Antibody Fv variants against a DUF424 domain-containing protein

Target, a DUF424 domain-containing protein: MPQLRIRHTQGETLVTICDEELIGEKFEEGELKLEVKNSFYEGKEASVEECINALKEATIANLVGSIVKHAIKAQIINPKNVLRIQDVPHAQMARL

Starting Fv, with heavy (HC) and light (LC) chains each numbered sequentially: VH: QVELVQSGAEVKKPGESLKISCKGSGYTFTNYSIGWVRQAPGKGLEWMGIIQIYKGYARYSPSFQGQVTISADKSISTAYLQWSSLKASDTAMYYCARGNYSVNRFYFDYWGQGTLVTVSS VL: DIALTQPASVSGSPGQSITISCTGTSSDSGGINDVSWYQQHPGKAPKLMIYEATKRPSGVSNRFSGSKSGNTASLTISGLQAEDEADYYCSSLDFETVEIVFGGGTKLTVL

Backbone model:
């Protein structure tokens, strides 16, 4: 189940989306580390459709987990910019 | 040919105001952003903020929030960096640089020549 | 907050290859996503040398190459020449604070 959090700060729309079961977890592979911090990712349960609609309005986004494949299909995330750490997909997007 | 031309060097006293400019040419000014980067003498590069020209919307580094104003005038293809009250610690070289709106493009492809600001008592 | 750590200085002889590293150090636990590199000669404005970690702008010599592995980006200069003596900065976006961050800079000396 995706957790969606939307924050508005200084004219930016920051969206974080993470699978609920990944929140609070840490992943490491070689020199790569991913910490899914509660303070950053904890949000509200949302559908994939809600998440994709939020991403279309985002100026900054951080994605962890199952939502990444949907964001690729929606042409929001380039597959070349996806990191995989212990098979957990992570992607980031920004418009400046 | 893309070019960013900055206003000339400034010598100021603490407490004075200042507005420096950055004029873009050779491209559609409103399709890009303009960032401001500070370099104190002998020091590294410091990002101050950026303005999305089309929207007129400025975003600041927390270190500079409330200390400077970033603005633009689309009609003359010019961006500005402004202080209401200069401090001696504002002595630095100030660069403008062109950024891109596109997703995941966080680089500055063209830079102005710099404006040296000297603030001394 | 992401911090970008670069060595303070590197040196090489003409004709050698050298590599300058740029490592993300704090809450950027997902690694460095897109990194740019800038060259700055004394008294001059920075010049973009590499964008999107590996791409070279038009007019930049193919002696300059970029790479990324894990949380470290690298700038490699092959066939080192005297004019390569400059300061080099990496840069990336901090996706938590939405700030553009520069590394501390690396002074390259050509002996």
């Amino acid at each position: 189940m995706p957790q969606l959090r939307i924050r508005h700060t200084q004219g930016e729309t920051l969206v974080t989306i993470c699978d609920e079961e990944l929140i609070g977890e840490k992943f490491e592979e070689g020199e790569l580390k991913l910490e899914v911090k509660n303070s950053f990712y904890e949000g509200k349960e949302a559908s994939v459709e809600e998440c994709i609609n939020a991403l279309k309005e985002a100026t900054i986004a951080n994605l962890v987990g199952s939502i990444v494949k949907h964001a690729i299909k929606a042409q929001i995330i380039n597959p070349k910019n996806v990191l995989r750490i212990q098979d957990v997909p992570h992607a980031q997007m920004a418009r400046l | 040919q893309v070019e960013l031309v900055q206003s000339g060097a400034e010598v100021k006293k603490p407490g004075e105001s200042l507005k420096i400019s950055c004029k873009g040419s050779g491209y559609t000014f409103t399709n890009y952003s303009i960032g401001w980067v500070r370099q104190a003498p002998g020091k590294g590069l410091e990002w101050m903020g950026i303005i999305q020209i089309y929207k007129g919307y400025a975003r600041y580094s927390p270190s500079f929030q409330g200390q400077v104003t970033i603005s633009a005038d689309k009609s003359i293809s010019t961006a500005y960096l402004q202080w209401s009250s200069l401090k001696a610690s504002d002595t630095a070289m100030y660069y403008c640089a062109r950024g891109n709106y596109s997703v995941n493009r966080f680089y500055f492809d063209y830079w102005g020549q710099g404006t040296l600001v000297t603030v001394s008592s | 907050d992401i911090a970008l750590t670069q060595p303070a200085s590197v040196s090489g002889s003409p004709g050698q290859s050298i590599t300058i590293s740029c490592t993300g150090t704090s809450s950027d636990s997902g690694g460095i996503n897109d990194v740019s590199w800038y060259q700055q000669h004394p008294g001059k404005a920075p010049k973009l040398m590499i964008y999107e970690a590996t791409k070279r702008p038009s007019g930049v010599s193919n002696r300059f190459s970029g790479s990324k592995s894990g949380n470290t980006a690298s700038l490699t200069i092959s066939g080192l020449q005297a004019e390569d003596e400059a300061d080099y900065y990496c840069s990336s976006l901090d996706f938590e604070t939405v700030e553009i961050v520069f590394g501390g800079g690396t002074k390259l000396t050509v002996l």

All structures and binding effects here come from computation, not measurement.

1. The first variant combines HC N100F with LC G31E/I100F. In the starting Fv, the initial reference, LC I100 rests against target L96, HC N100 grazes the same residue, and LC G31 skims target L32, K33 and L83. The predicted effect is to reduce binding. No reliable pose emerges; three larger side chains may crowd the interface, but their effects cannot be separated.

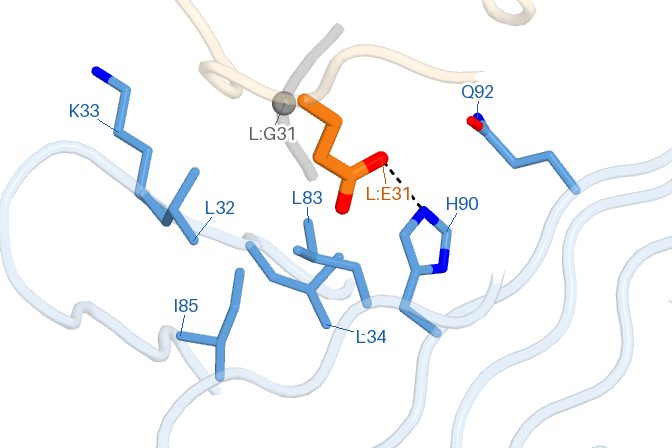
LC G31E near target L32, K33 and L83, with the old residue in gray, the new one in orange and target residues in blue. Only one of the repeated predictions is pictured each time, with dashes for its possible hydrogen bonds; the text follows the consensus of the predictions, so the two can differ.

2. LC F95L replaces a CDR-L3 ring that lies across target strand residues Q92, M93 and A94. With this mutation, the binder is expected to fall far short of the reference. The complex cannot be modelled with confidence. Leucine is still hydrophobic, so the size and flat shape of phenylalanine probably matter.

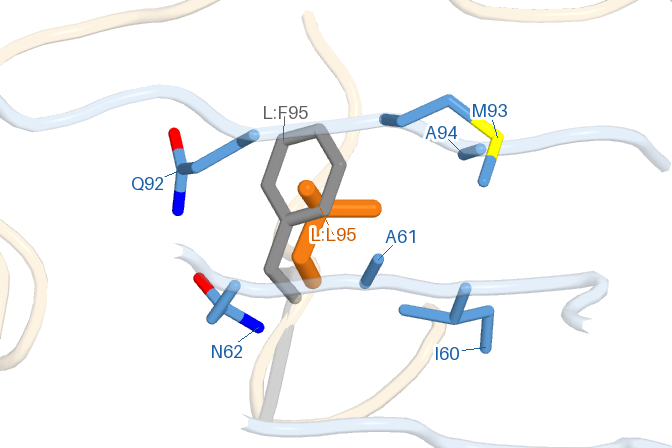
LC F95L with target Q92, M93 and A94.

3. HC F106T and LC F95M remove two rings, the first touching target A94 and L96, the second target Q92 through A94. This variant should bind less tightly than the reference. Its placement is uncertain. Lost aromatic packing is a plausible cause, though neither mutation can be blamed alone.

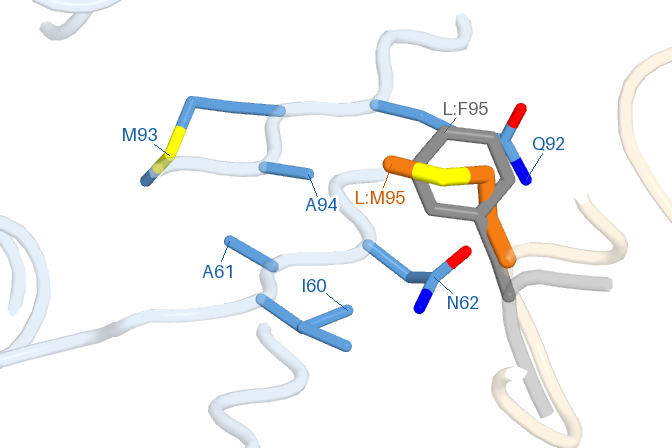
LC F95M beside target N62 and Q92 through A94.

4. LC V98F enlarges a CDR-L3 residue that sits against target I60. Its computed effect is weaker binding than the reference. No dependable pose is found, and a space that suits valine may be too tight for a ring.

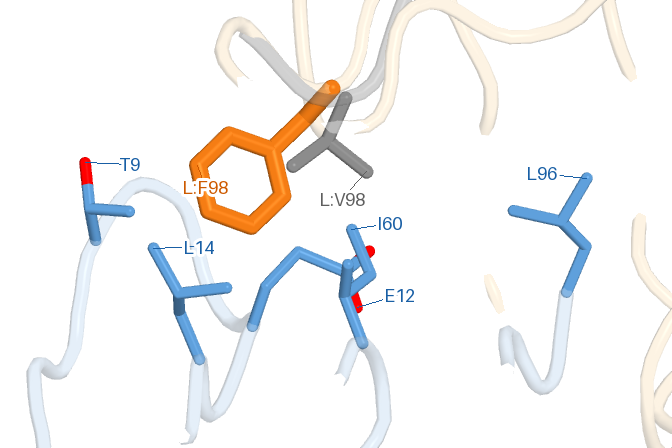
LC V98F with target E12, L14 and I60.

5. HC N104G/R105S comes with LC G30L. In CDR-H3, HC N104 hydrogen-bonds to the backbone of target Q92 and A94 and touches M93, while HC R105 has no stable partner; LC G30 forms a backbone hydrogen bond with target K33. With these mutations, the binder is predicted to outbind the reference, and it takes over that role. The new residues make only faint contacts, within target Q92 through A94. Elsewhere, HC Y101 replaces HC V103 against target R95, HC V103 also leaves target M93, and LC V98 replaces LC I100 against target L96. The gain may come from the loops settling differently.

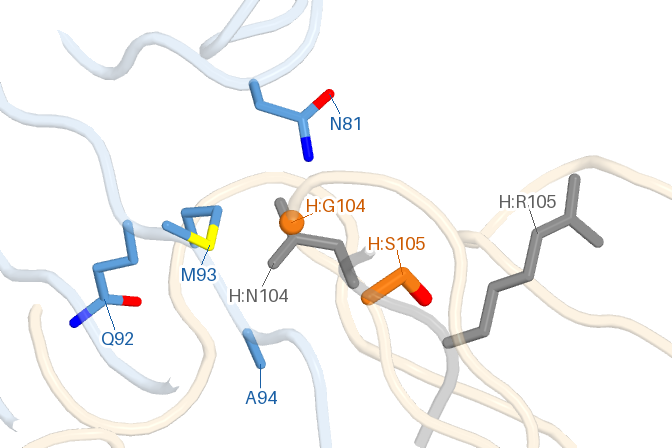
HC N104G/R105S with target N81 and Q92 through A94.

6. LC L30G restores glycine where the CDR-L1 leucine only brushes target Q92. The variant should bind far less tightly than the reference, and it has no reliable pose. Leucine therefore seems important alongside HC G104 and S105. Its slight contact does not explain why, although glycine could leave the loop too flexible.

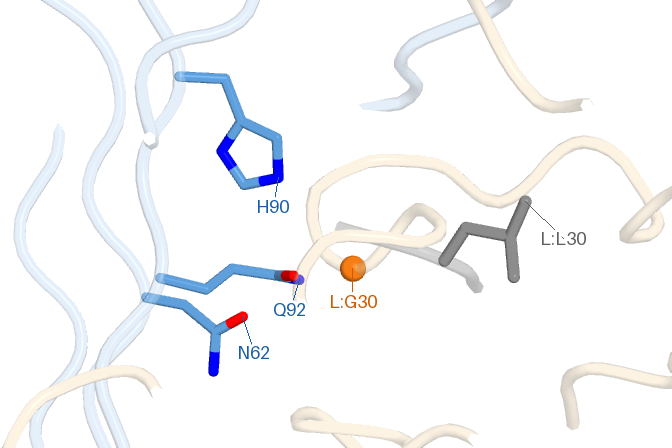
LC L30G, laid onto the earlier design's pose, with target N62, H90 and Q92.

7. HC V103N changes a CDR-H3 residue that now leans on target I77. The predicted effect is improved binding, and this variant becomes the reference. The asparagine lies against target N78 and hydrogen-bonds to it, while its backbone bonds to target N81. HC G104 also gains a backbone hydrogen bond with target A94. An amide probably suits this polar target loop better than valine does.

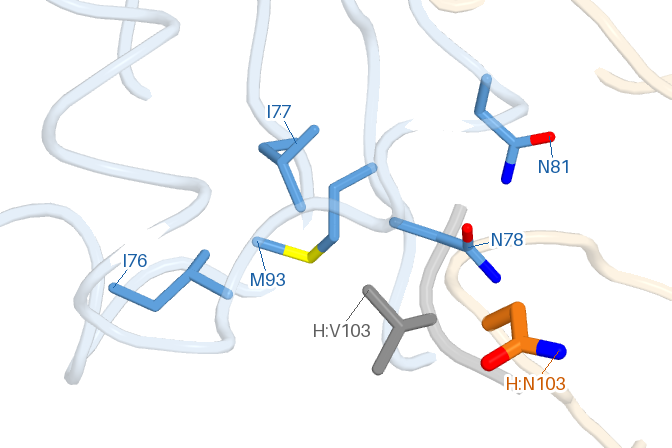
HC V103N with target I77, N78 and N81.

8. LC F95I replaces the phenylalanine that covers target Q92 through A94 and now bonds through its backbone to target N62. As long as it carries this mutation, the binder is expected to underperform the reference by a wide margin. The pose is unresolved. Like leucine, isoleucine presumably cannot reproduce the ring's broad face.

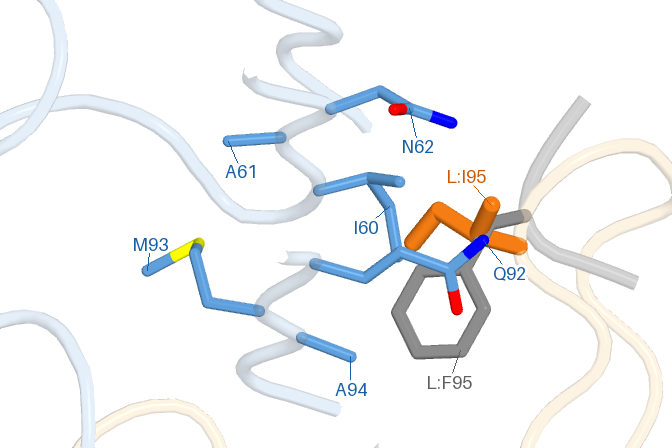
LC F95I with target N62, Q92, M93 and A94.

9. HC Y57D/Y101R swaps two tyrosines for charged residues, one in CDR-H2 against target G11 and one in CDR-H3 against target R95. The variant should bind more weakly than the reference. HC D57 touches target Q10 and G11 and bonds to the G11 backbone, while HC R101 forms a salt bridge with target E12 and contacts R95 and L96. However, HC N103 loses its packing against target N78. The new polar contacts may not repay the cost of stripping water from two charges.

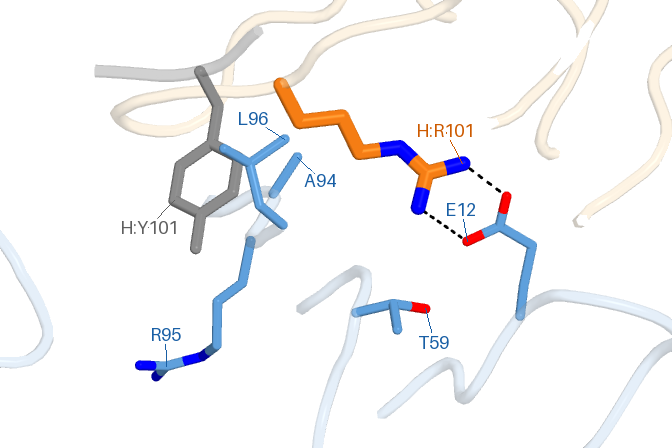
HC Y101R with target E12, R95 and L96.

10. HC S105D accompanies LC E96F. The serine grazes target A94, and the glutamate pairs with target K37 while resting on the helix residue F40. The computed effect is reduced binding relative to the reference. LC F96 contacts target F40 and N62 but cannot form the salt bridge, and HC D105 finds no lasting partner. CDR-H3 also loses packing with target N78 and backbone bonds to N81 and A94, so losses in both chains probably contribute.

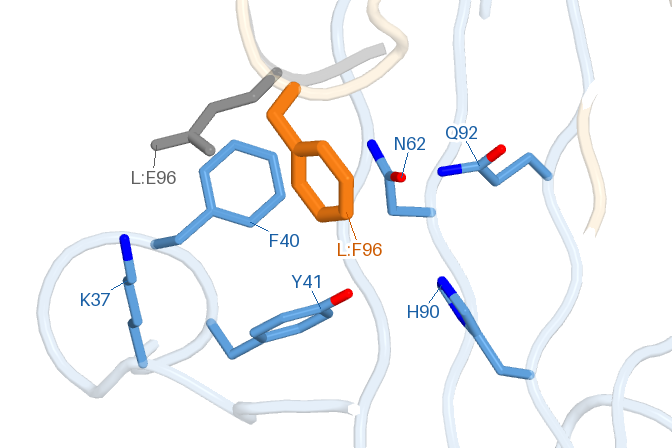
LC E96F with target K37, F40 and N62.

11. LC L93W enlarges a CDR-L3 leucine that meets target L96. With tryptophan here, the binder is predicted to trail far behind the reference. No trustworthy pose results, possibly because the indole is too bulky for the space.

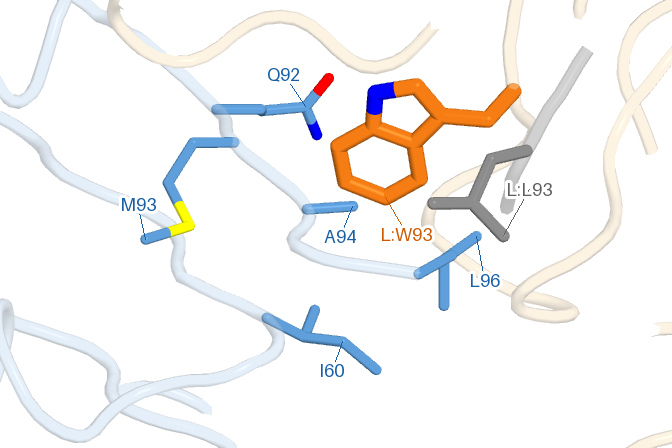
LC L93W with target I60, A94 and L96.

12. LC I32Y changes a CDR-L1 residue nestled among target L83, H90, A91 and Q92. The variant should bind about as well as the reference, and it is not carried forward. Tyrosine only skims target Q92, and packing is lost between HC Q52 and target L96 and between HC N103 and target N78. A new hydrogen bond from LC S29 to the target K33 backbone may compensate, but the contacts do not fully explain the tie.

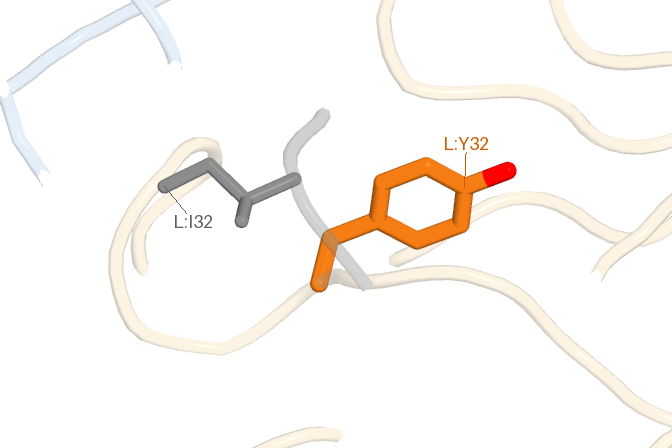
LC I32Y, with the old binder laid onto the new pose and no target residue close enough to draw.

13. HC G104A is paired with LC F95W. The glycine shares a backbone hydrogen bond with target A94, and the phenylalanine engages target N62 and Q92 through A94. The predicted effect is a large drop in binding from the reference. No pose is convincing; either enlargement could crowd this target strand.

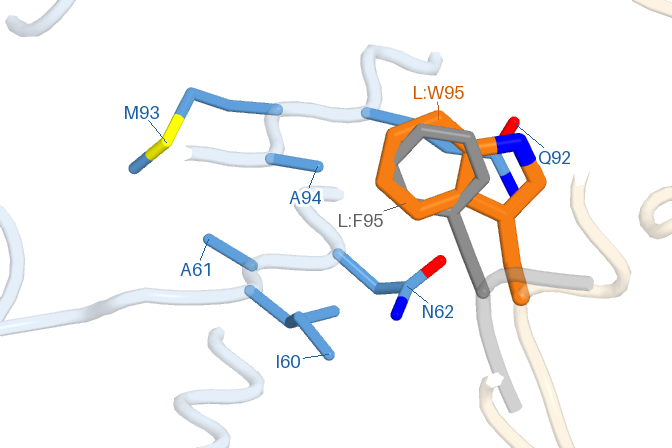
LC F95W with target I60, N62 and Q92 through A94.

14. HC Q52N/S105R shortens a CDR-H2 glutamine that bonds to target E12 and touches L96, and restores arginine where serine grazes target A94. With both mutations, the binder is expected to outbind the reference by a wide margin, and it becomes the new reference. HC N52 keeps only a faint contact with target L96, while HC R105 lies along target N81 and hydrogen-bonds to the Q92 backbone. This arginine had no stable partner at the start, so the intervening mutations may have brought it within reach. Neither mutation is tested alone, so the credit belongs to the pair.

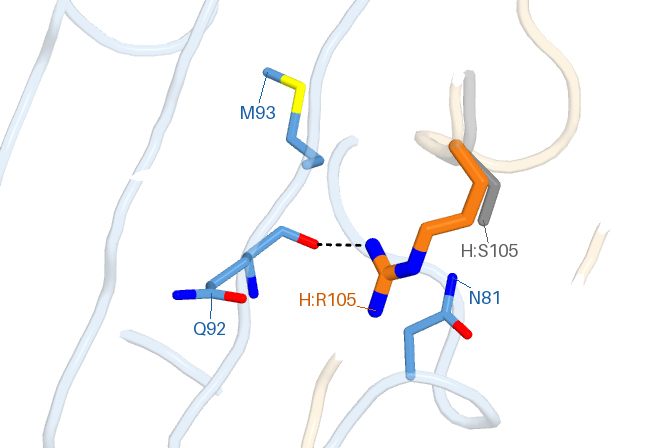
HC S105R with target N81, Q92 and M93.

15. HC N52E and LC E96A alter an asparagine that brushes target L96 and the glutamate that engages target K37 and F40. The variant should bind much less tightly than the reference. It cannot be placed reliably. Alanine gives up the salt bridge, and HC E52 might repel target E12; either could contribute.

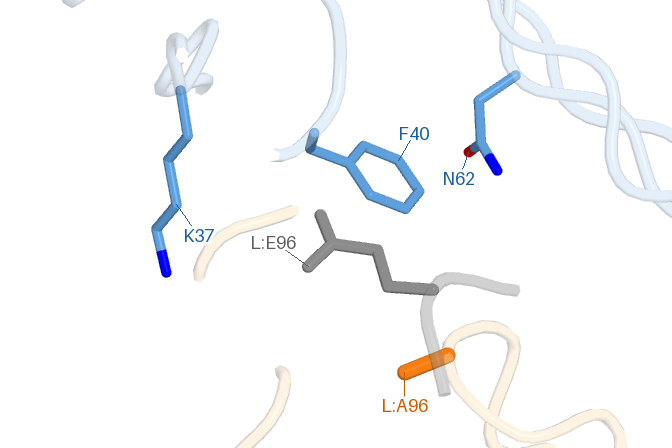
LC E96A with target K37, F40 and N62.

16. LC I32Q replaces the isoleucine that now contacts target N81 through L83 and H90 through Q92. Its modelled effect is to weaken binding relative to the reference. Glutamine retains target L83, H90 and Q92 and adds a bond to the H90 backbone, but loses N81, V82 and A91. Since tyrosine is tolerated in an earlier reference, this patch may prefer a largely nonpolar side chain without strictly needing isoleucine.

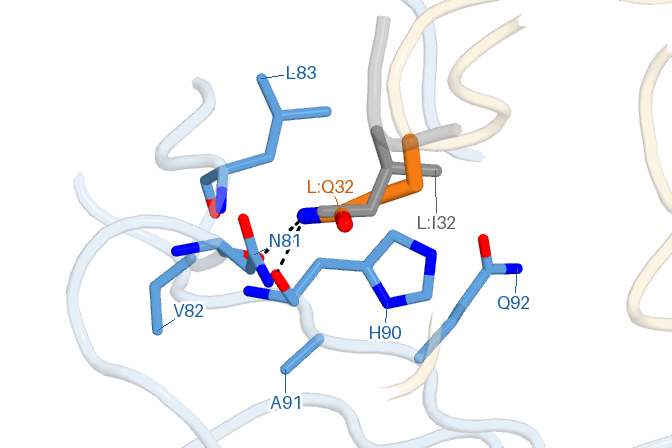
LC I32Q with target V82, L83, H90 and Q92.

17. HC Y32F/S33A/Y101E changes two CDR-H1 residues that skim target L96, along with the tyrosine lying over target A94, R95 and L96. With this set included, the binder is predicted to underperform the reference. HC F32 and A33 make no lasting contact, and HC E101 only grazes the tyrosine's partners, although HC F106 gains contact with target L96 and LC N71 with target E31. Losing the ring is a plausible cause, as in variant 9, but neither variant isolates it.

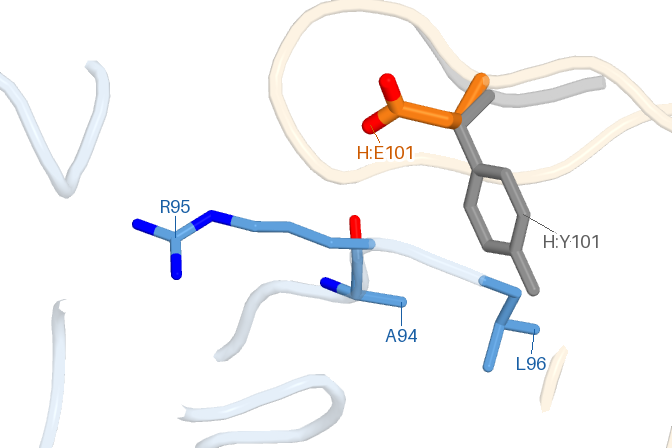
HC Y101E with target A94, R95 and L96.

18. HC G104A, on its own, adds a methyl group to the glycine whose backbone bonds to target A94. The variant should bind less tightly than the reference. Alanine touches target M93 and HC N103 gains a hydrogen bond to target N81, but the bond to target A94 disappears. Glycine probably lets this version of the loop align with the strand. The steeper drop in variant 13 suggests that LC F95W carries its own cost, though the references differ.

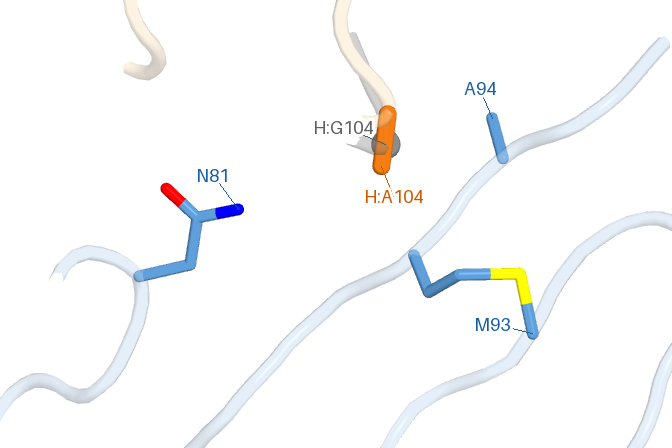
HC G104A with target N81, M93 and A94.

The best design overall is variant 14, which differs from the start by HC Q52N/V103N/N104G and LC G30L. It is predicted to bind far better than the starting Fv, and its interface is modelled with confidence.

Final Fv: VH: QVELVQSGAEVKKPGESLKISCKGSGYTFTNYSIGWVRQAPGKGLEWMGIINIYKGYARYSPSFQGQVTISADKSISTAYLQWSSLKASDTAMYYCARGNYSNGRFYFDYWGQGTLVTVSS VL: DIALTQPASVSGSPGQSITISCTGTSSDSLGINDVSWYQQHPGKAPKLMIYEATKRPSGVSNRFSGSKSGNTASLTISGLQAEDEADYYCSSLDFETVEIVFGGGTKLTVL

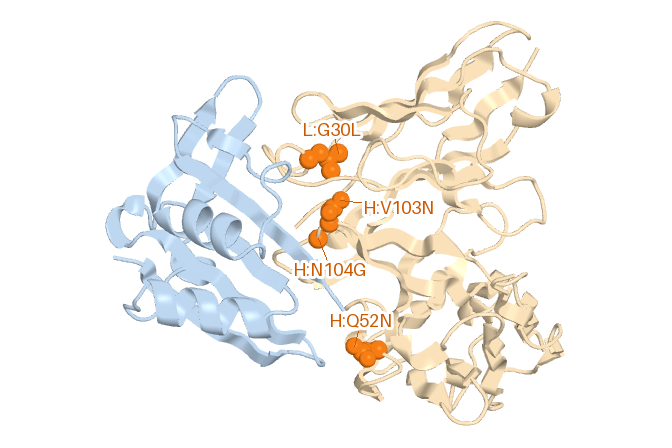
The whole final complex, with the target in pale blue, the binder in pale orange and side chains that differ from the start as orange spheres.

The predictions favor a binder that grips the target from Q92 to L96 with both CDR3 loops. That means phenylalanine at LC 95, glycine at HC 104 for the backbone bond to target A94, and probably tyrosine at HC 101. Asparagine at HC 103 suits the polar loop at target N78 and N81, and arginine at HC 105 is favored together with asparagine at HC 52.

Around this core, the models favor leucine at LC 30, isoleucine at LC 32 (with tyrosine tolerated), and modest aliphatic side chains at LC 93 and 98. They retain salt bridges from LC E96 to target K37 and from HC R59 to target E12, although HC R59 is never varied. They argue against replacing LC F95, placing large rings at LC 93 or 98, returning LC 30 to glycine, or trading broad packing for a new charge or hydrogen bond.